Interviewer: The target is a bacterial MaoC family dehydratase: MDLYAVGDHAEFAKTVTDFDVYGFAGIVGDFYGVHVNEEYAKKTRFERRIAQGALSVGFLATVMGYMAAKAPNPGAVSYRYDITFTAPVYMGDTVTARLVLERKDEERNTCVFAASVTNQDGKVVAQGQTYLKVL

The starting antibody Fv, with its heavy chain (HC) and light chain (LC) each numbered sequentially, is: VH: EVQLVQSGAEVKKPGSSVKVSCKASGGTFGYSTISWVRQAPGQGLEWMGGIDLYPDTTNYAQKFQGRVTITADESTSTAYMELSSLRSEDTAVYYCARRPPNSAKLHIWGQGTLVTVSS VL: NFMLTQPHSVSESPGKTVTISCTRSSGSIGAASVYWYQQRPGSAPTTVIYRNNKRPSGVPDRFSGSIDSSSNSASLTISGLKTEDEADYYCQSHDSSTNGLVFGGGTKLTVL

Designer: All structures and binding effects here come from computation rather than measurement.

Interviewer: What does LC H94Q do?

Designer: Predicted binding is essentially unchanged. Neither histidine nor the similarly polar glutamine at this CDR-L3 position yields a reliable pose, so the start remains the running best.

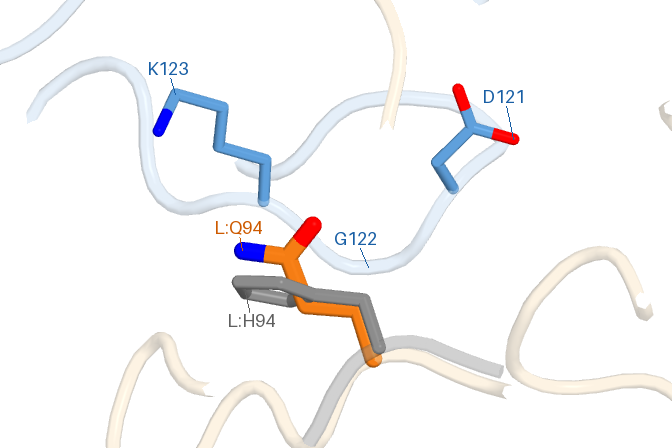
LC H94Q is shown with the old side chain gray, the new one orange, and target Asp121, Gly122 and Lys123 blue. Here and below, any dashes link polar atoms that lie close in one sampled model; the text counts only contacts that most of the models share.

Interviewer: How about HC G30F and S103K with LC S33G?

Designer: The calculation disfavors that variant. The swaps span CDR-H1, CDR-H3 and CDR-L1, but with the pose uncertain before and after, contacts offer no explanation.

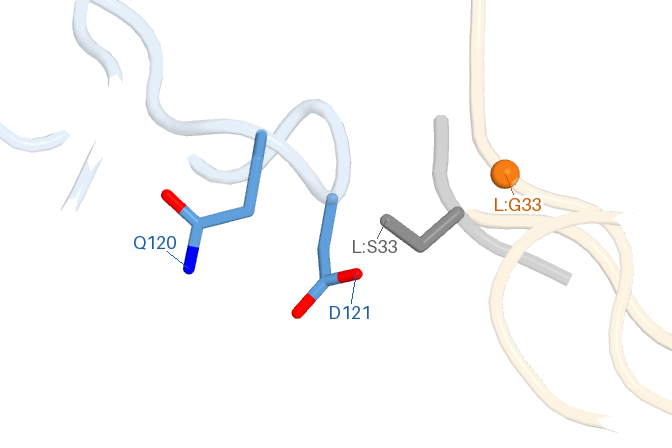
LC S33G appears with target Gln120 and Asp121.

Interviewer: And HC N102M with LC N99D?

Designer: Predicted affinity decreases. CDR-H3 gains a hydrophobic side chain and CDR-L3 a negative charge, but there is still no dependable interface to interpret.

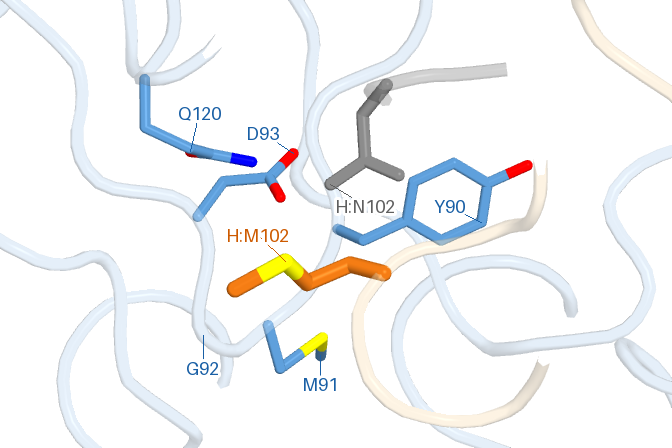
HC N102M is shown near target Tyr90, Met91 and Asp93, with the old binder laid onto the new pose.

Interviewer: What happens with LC H94L?

Designer: It is predicted to boost binding and becomes the running best. The antibody now settles into a defined pose, with LC Leu94 against target Asp121, Gly122 and Lys123. Since glutamine does not help, I infer that a nonpolar side chain of this size suits the glycine backbone and the lysine's hydrocarbon stem.

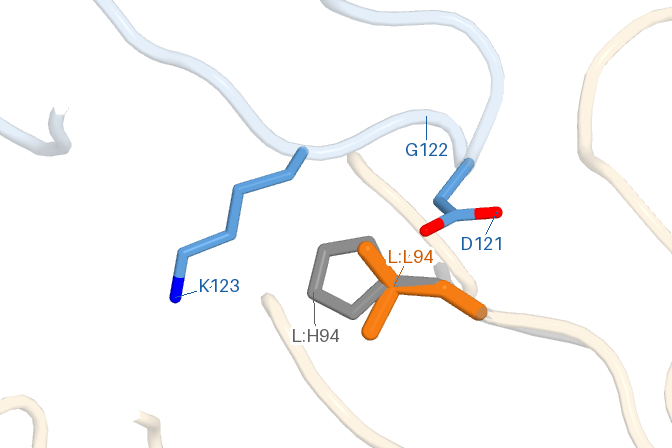
LC H94L is drawn with target Asp121, Gly122 and Lys123.

Interviewer: Keeping that leucine, what about HC Y31L with LC N99Y?

Designer: Predicted binding is sharply reduced. In the running best, HC Tyr31 in CDR-H1 rests on target Arg45 and Phe46, with a backbone hydrogen bond to the arginine, while LC Asn99 only grazes target Lys123. The variant has no reliable pose. Either the lost ring or the added CDR-L3 bulk could be responsible.

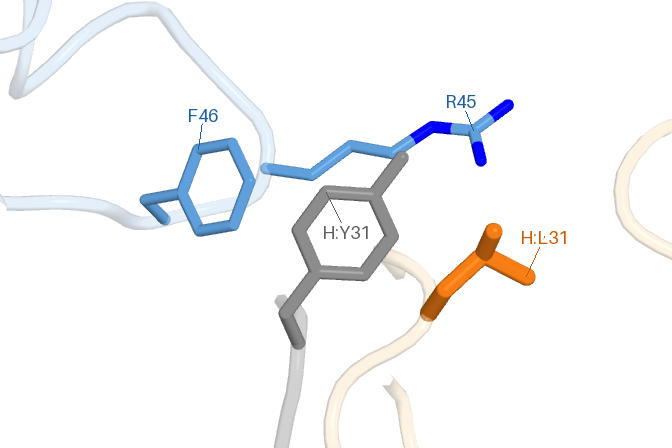
HC Y31L is overlaid on the earlier design's pose beside target Arg45 and Phe46.

Interviewer: How does HC R99K fare with LC S96G?

Designer: The pair is strongly disfavored by the calculation. Beforehand, HC Arg99 in CDR-H3 forms a salt bridge with target Asp121, and LC Ser96 in CDR-L3 meets target Gly122. Afterward, the pose is uncertain. Lysine keeps the charge but lacks arginine's hydrogen-bonding geometry, and glycine may loosen its loop.

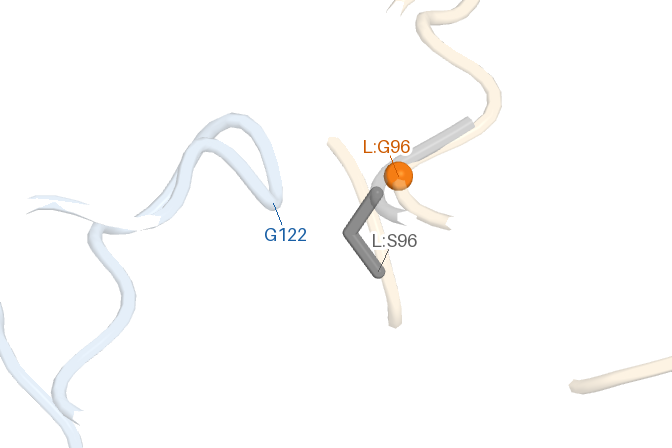
LC S96G is shown with target Gly122.

Interviewer: And LC R51N alone?

Designer: Predicted affinity decreases steeply. LC Arg51 in CDR-L2 lies against target Gln120, and with asparagine the antibody cannot be placed reliably. This isolated swap suggests that arginine's reach, its charge or both matter here.

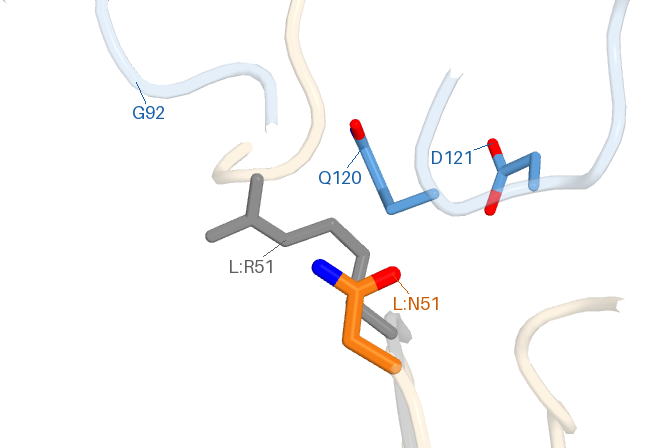
LC R51N appears with target Gly92, Gln120 and Asp121.

Interviewer: What comes of HC S103P with LC A31R?

Designer: Predicted binding is improved, and both swaps join the running best. The contacts explain this poorly. Neither residue at HC 103 touches the target consistently, and LC 31 in CDR-L1 goes from brushing target Gln120 and Gly122 to sitting near the like-charged target Arg98.

Elsewhere, LC Arg51 gains contact with target Asp121 and LC Asn99 hydrogen-bonds to target Lys123, while HC Arg98 loses its salt bridge to target Glu47. Proline may stiffen CDR-H3 usefully, but neither swap is tested alone.

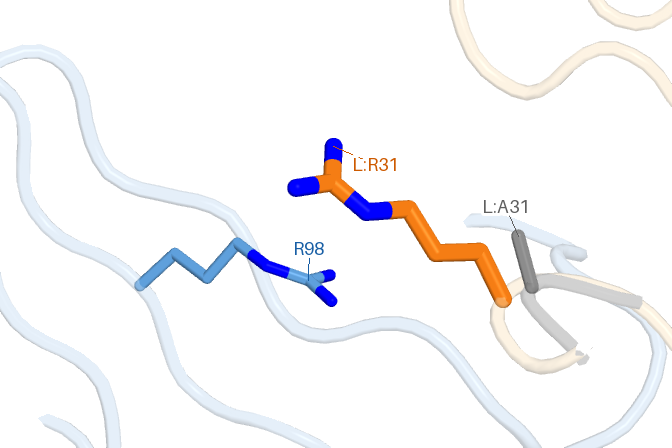
LC A31R is drawn with target Arg98.

Interviewer: From there, what does HC T33D do?

Designer: Predicted affinity stays about level, so the swap is not kept. The CDR-H1 threonine hardly reaches target Lys123, whereas aspartate forms a salt bridge with it. HC Leu53 also gains a backbone hydrogen bond to target Arg45, and HC Lys105 a salt bridge to target Glu47. However, HC Tyr31 loses its packing against that arginine, and LC Asn99 its bond to target Lys123. The gains and losses seem to cancel.

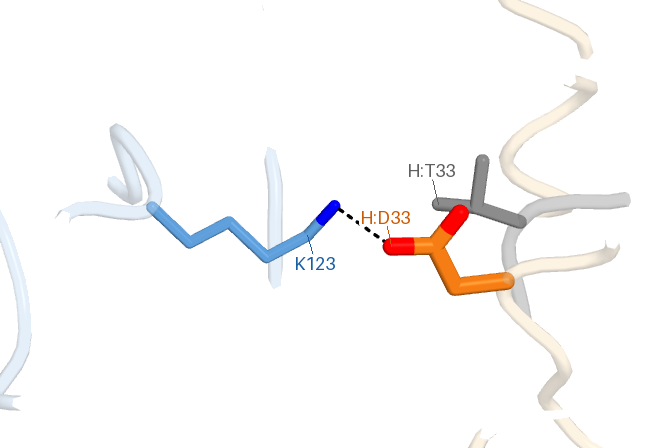
HC T33D is shown with target Lys123.

Interviewer: What about HC Y54W, P55D and P101W together?

Designer: The calculation favors this variant, making it the running best. In CDR-H2, HC Tyr54 only skims target Thr86, but tryptophan covers target Phe46, Thr86 and Pro88. HC Asp55 gives up proline's contact with that threonine and finds no steady partner. In CDR-H3, HC 101 shifts from target Glu47 and Tyr90 to Ala87, Pro88 and Lys123. Broad rings plausibly bury this largely nonpolar patch better, though the credit belongs to the set.

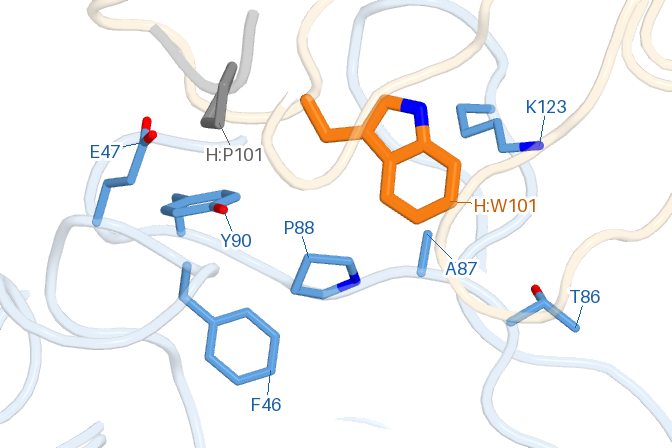
HC P101W appears among target Phe46, Glu47, Ala87, Pro88, Tyr90 and Lys123.

Interviewer: And HC N102F with LC L94P?

Designer: Together they are predicted to diminish binding greatly. In the running best, HC Asn102 lies against target Arg48 and Tyr90, and LC Leu94 against target Asp121 through Lys123. The variant loses that well-defined pose. Proline could distort CDR-L3, or phenylalanine could crowd the asparagine's site.

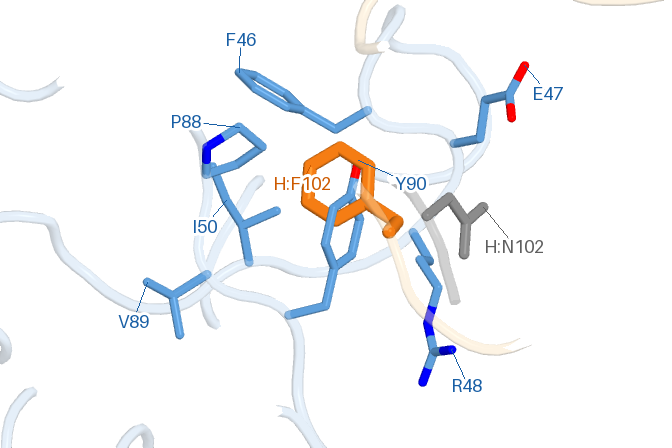
HC N102F is overlaid on the earlier design's pose near target Glu47, Arg48 and Tyr90.

Interviewer: How does LC A32E fare?

Designer: Predicted binding is reduced. The CDR-L1 alanine lightly touches target Gln120, Asp121 and Gly122, while glutamate presses against the latter two. Bringing a negative charge beside the aspartate probably costs more than the closer contact returns.

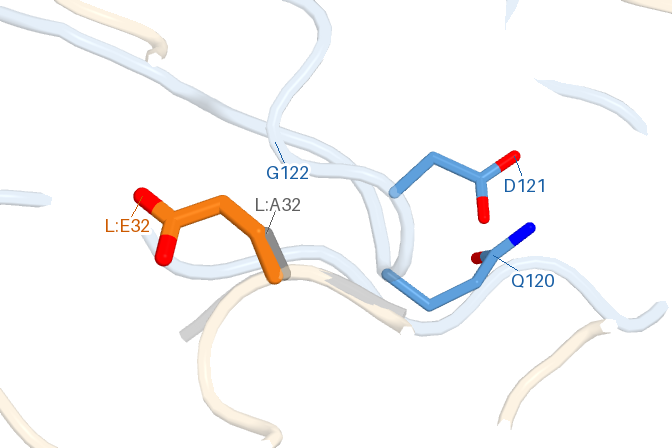
LC A32E is drawn with target Gln120, Asp121 and Gly122.

Interviewer: What happens with HC Y31F and W101P plus LC L94H?

Designer: Predicted affinity decreases. HC Phe31 keeps tyrosine's contacts with target Arg45 and Phe46. HC Pro101 meets target Pro88 and Tyr90 but gives up Ala87 and Lys123, although HC Trp54 picks up the alanine. LC His94 lacks leucine's contact with target Asp121, and the hydrogen bonds from LC Ser96 and Asn99 to target Gly122 and Lys123 disappear. The two reversions therefore look like the likelier cause.

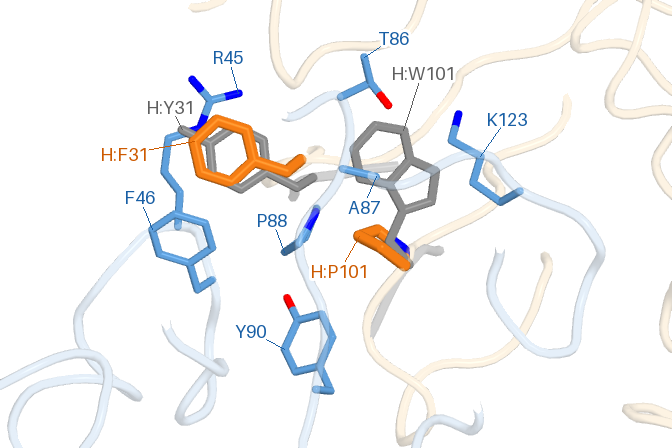
HC W101P and Y31F are shown with target Arg45, Phe46, Ala87, Pro88, Tyr90 and Lys123.

Interviewer: And HC Y31Q by itself?

Designer: That swap is disfavored by the calculation. Glutamine keeps contact with target Arg45 but loses Phe46. HC Trp101 moves from target Ala87 and Lys123 to Arg45 and Phe46, HC Trp54 reaches the alanine, and framework HC Glu74 loses its salt bridge to the arginine. An aromatic ring at HC 31 appears to help organize this region.

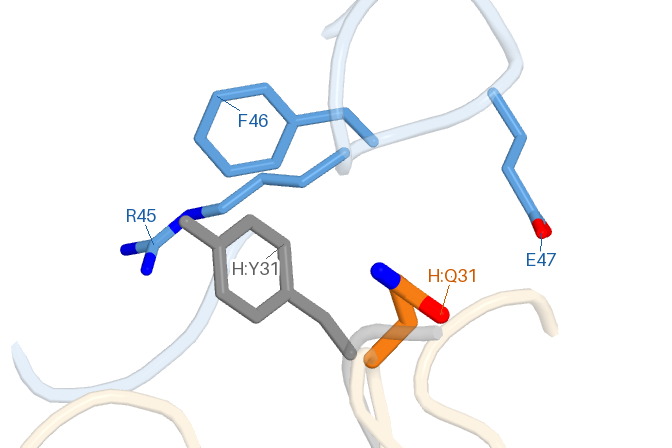
HC Y31Q appears with target Arg45, Phe46 and Glu47.

Interviewer: What about HC N102H with LC L94Y?

Designer: Predicted binding is greatly reduced. Like asparagine, HC His102 meets target Arg48 and Tyr90. LC Tyr94 retains target Gly122 and Lys123 but loses Asp121, and the hydrogen bonds from LC Ser96 and Asn99 vanish again. The resemblance to the variant restoring LC His94 suggests that rings fit poorly there, though the HC swap may contribute.

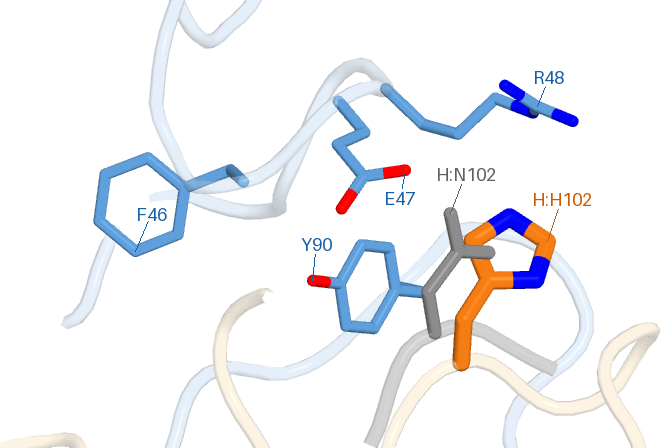
HC N102H is drawn with target Phe46, Glu47, Arg48 and Tyr90.

Interviewer: Which design ranks highest overall?

Designer: The one carrying HC Y54W, P55D, P101W and S103P with LC A31R and H94L. Its predicted binding is far better than the start's, and its interface is modelled with confidence.

Its sequence is: VH: EVQLVQSGAEVKKPGSSVKVSCKASGGTFGYSTISWVRQAPGQGLEWMGGIDLWDDTTNYAQKFQGRVTITADESTSTAYMELSSLRSEDTAVYYCARRPWNPAKLHIWGQGTLVTVSS VL: NFMLTQPHSVSESPGKTVTISCTRSSGSIGRASVYWYQQRPGSAPTTVIYRNNKRPSGVPDRFSGSIDSSSNSASLTISGLKTEDEADYYCQSLDSSTNGLVFGGGTKLTVL

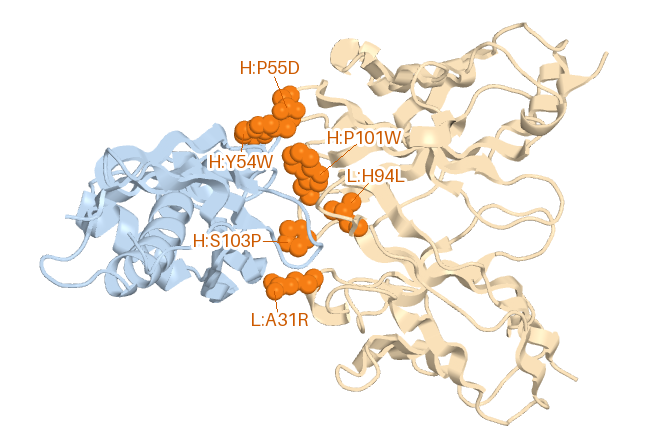
The whole final complex shows the target in pale blue, the binder in pale orange, and side chains that differ from the start as orange spheres.

Interviewer: So what does this target want from a binder?

Designer: Along the target loop from Gln120 to Lys123, the predictions favor a medium-sized aliphatic side chain, LC Leu94, amid polar partners. LC Ser33 hydrogen-bonds to target Gln120 and Asp121, LC Tyr35 to Asp121, LC Ser96 to the Gly122 backbone, and LC Asn99 to Lys123. HC Asp52 pairs with that lysine's charge, and the long LC Arg51 reaches target Gln120.

Across target Arg45, Phe46 and Thr86 through Pro88, they favor aromatics at HC 31, 54 and 101, with the tryptophans supported only as part of a group. The HC Gly30 backbone and HC Glu74 hold target Arg45, while HC Asn102 and Pro103 lie against target Tyr90.

They disfavor an acid at LC 32, asparagine at LC 51 and glutamine at HC 31. Combined swaps also argue, less directly, against ring side chains at LC 94 and bulkier residues at HC 102. An added salt bridge, as at HC 33, need not raise predicted affinity when other contacts give way.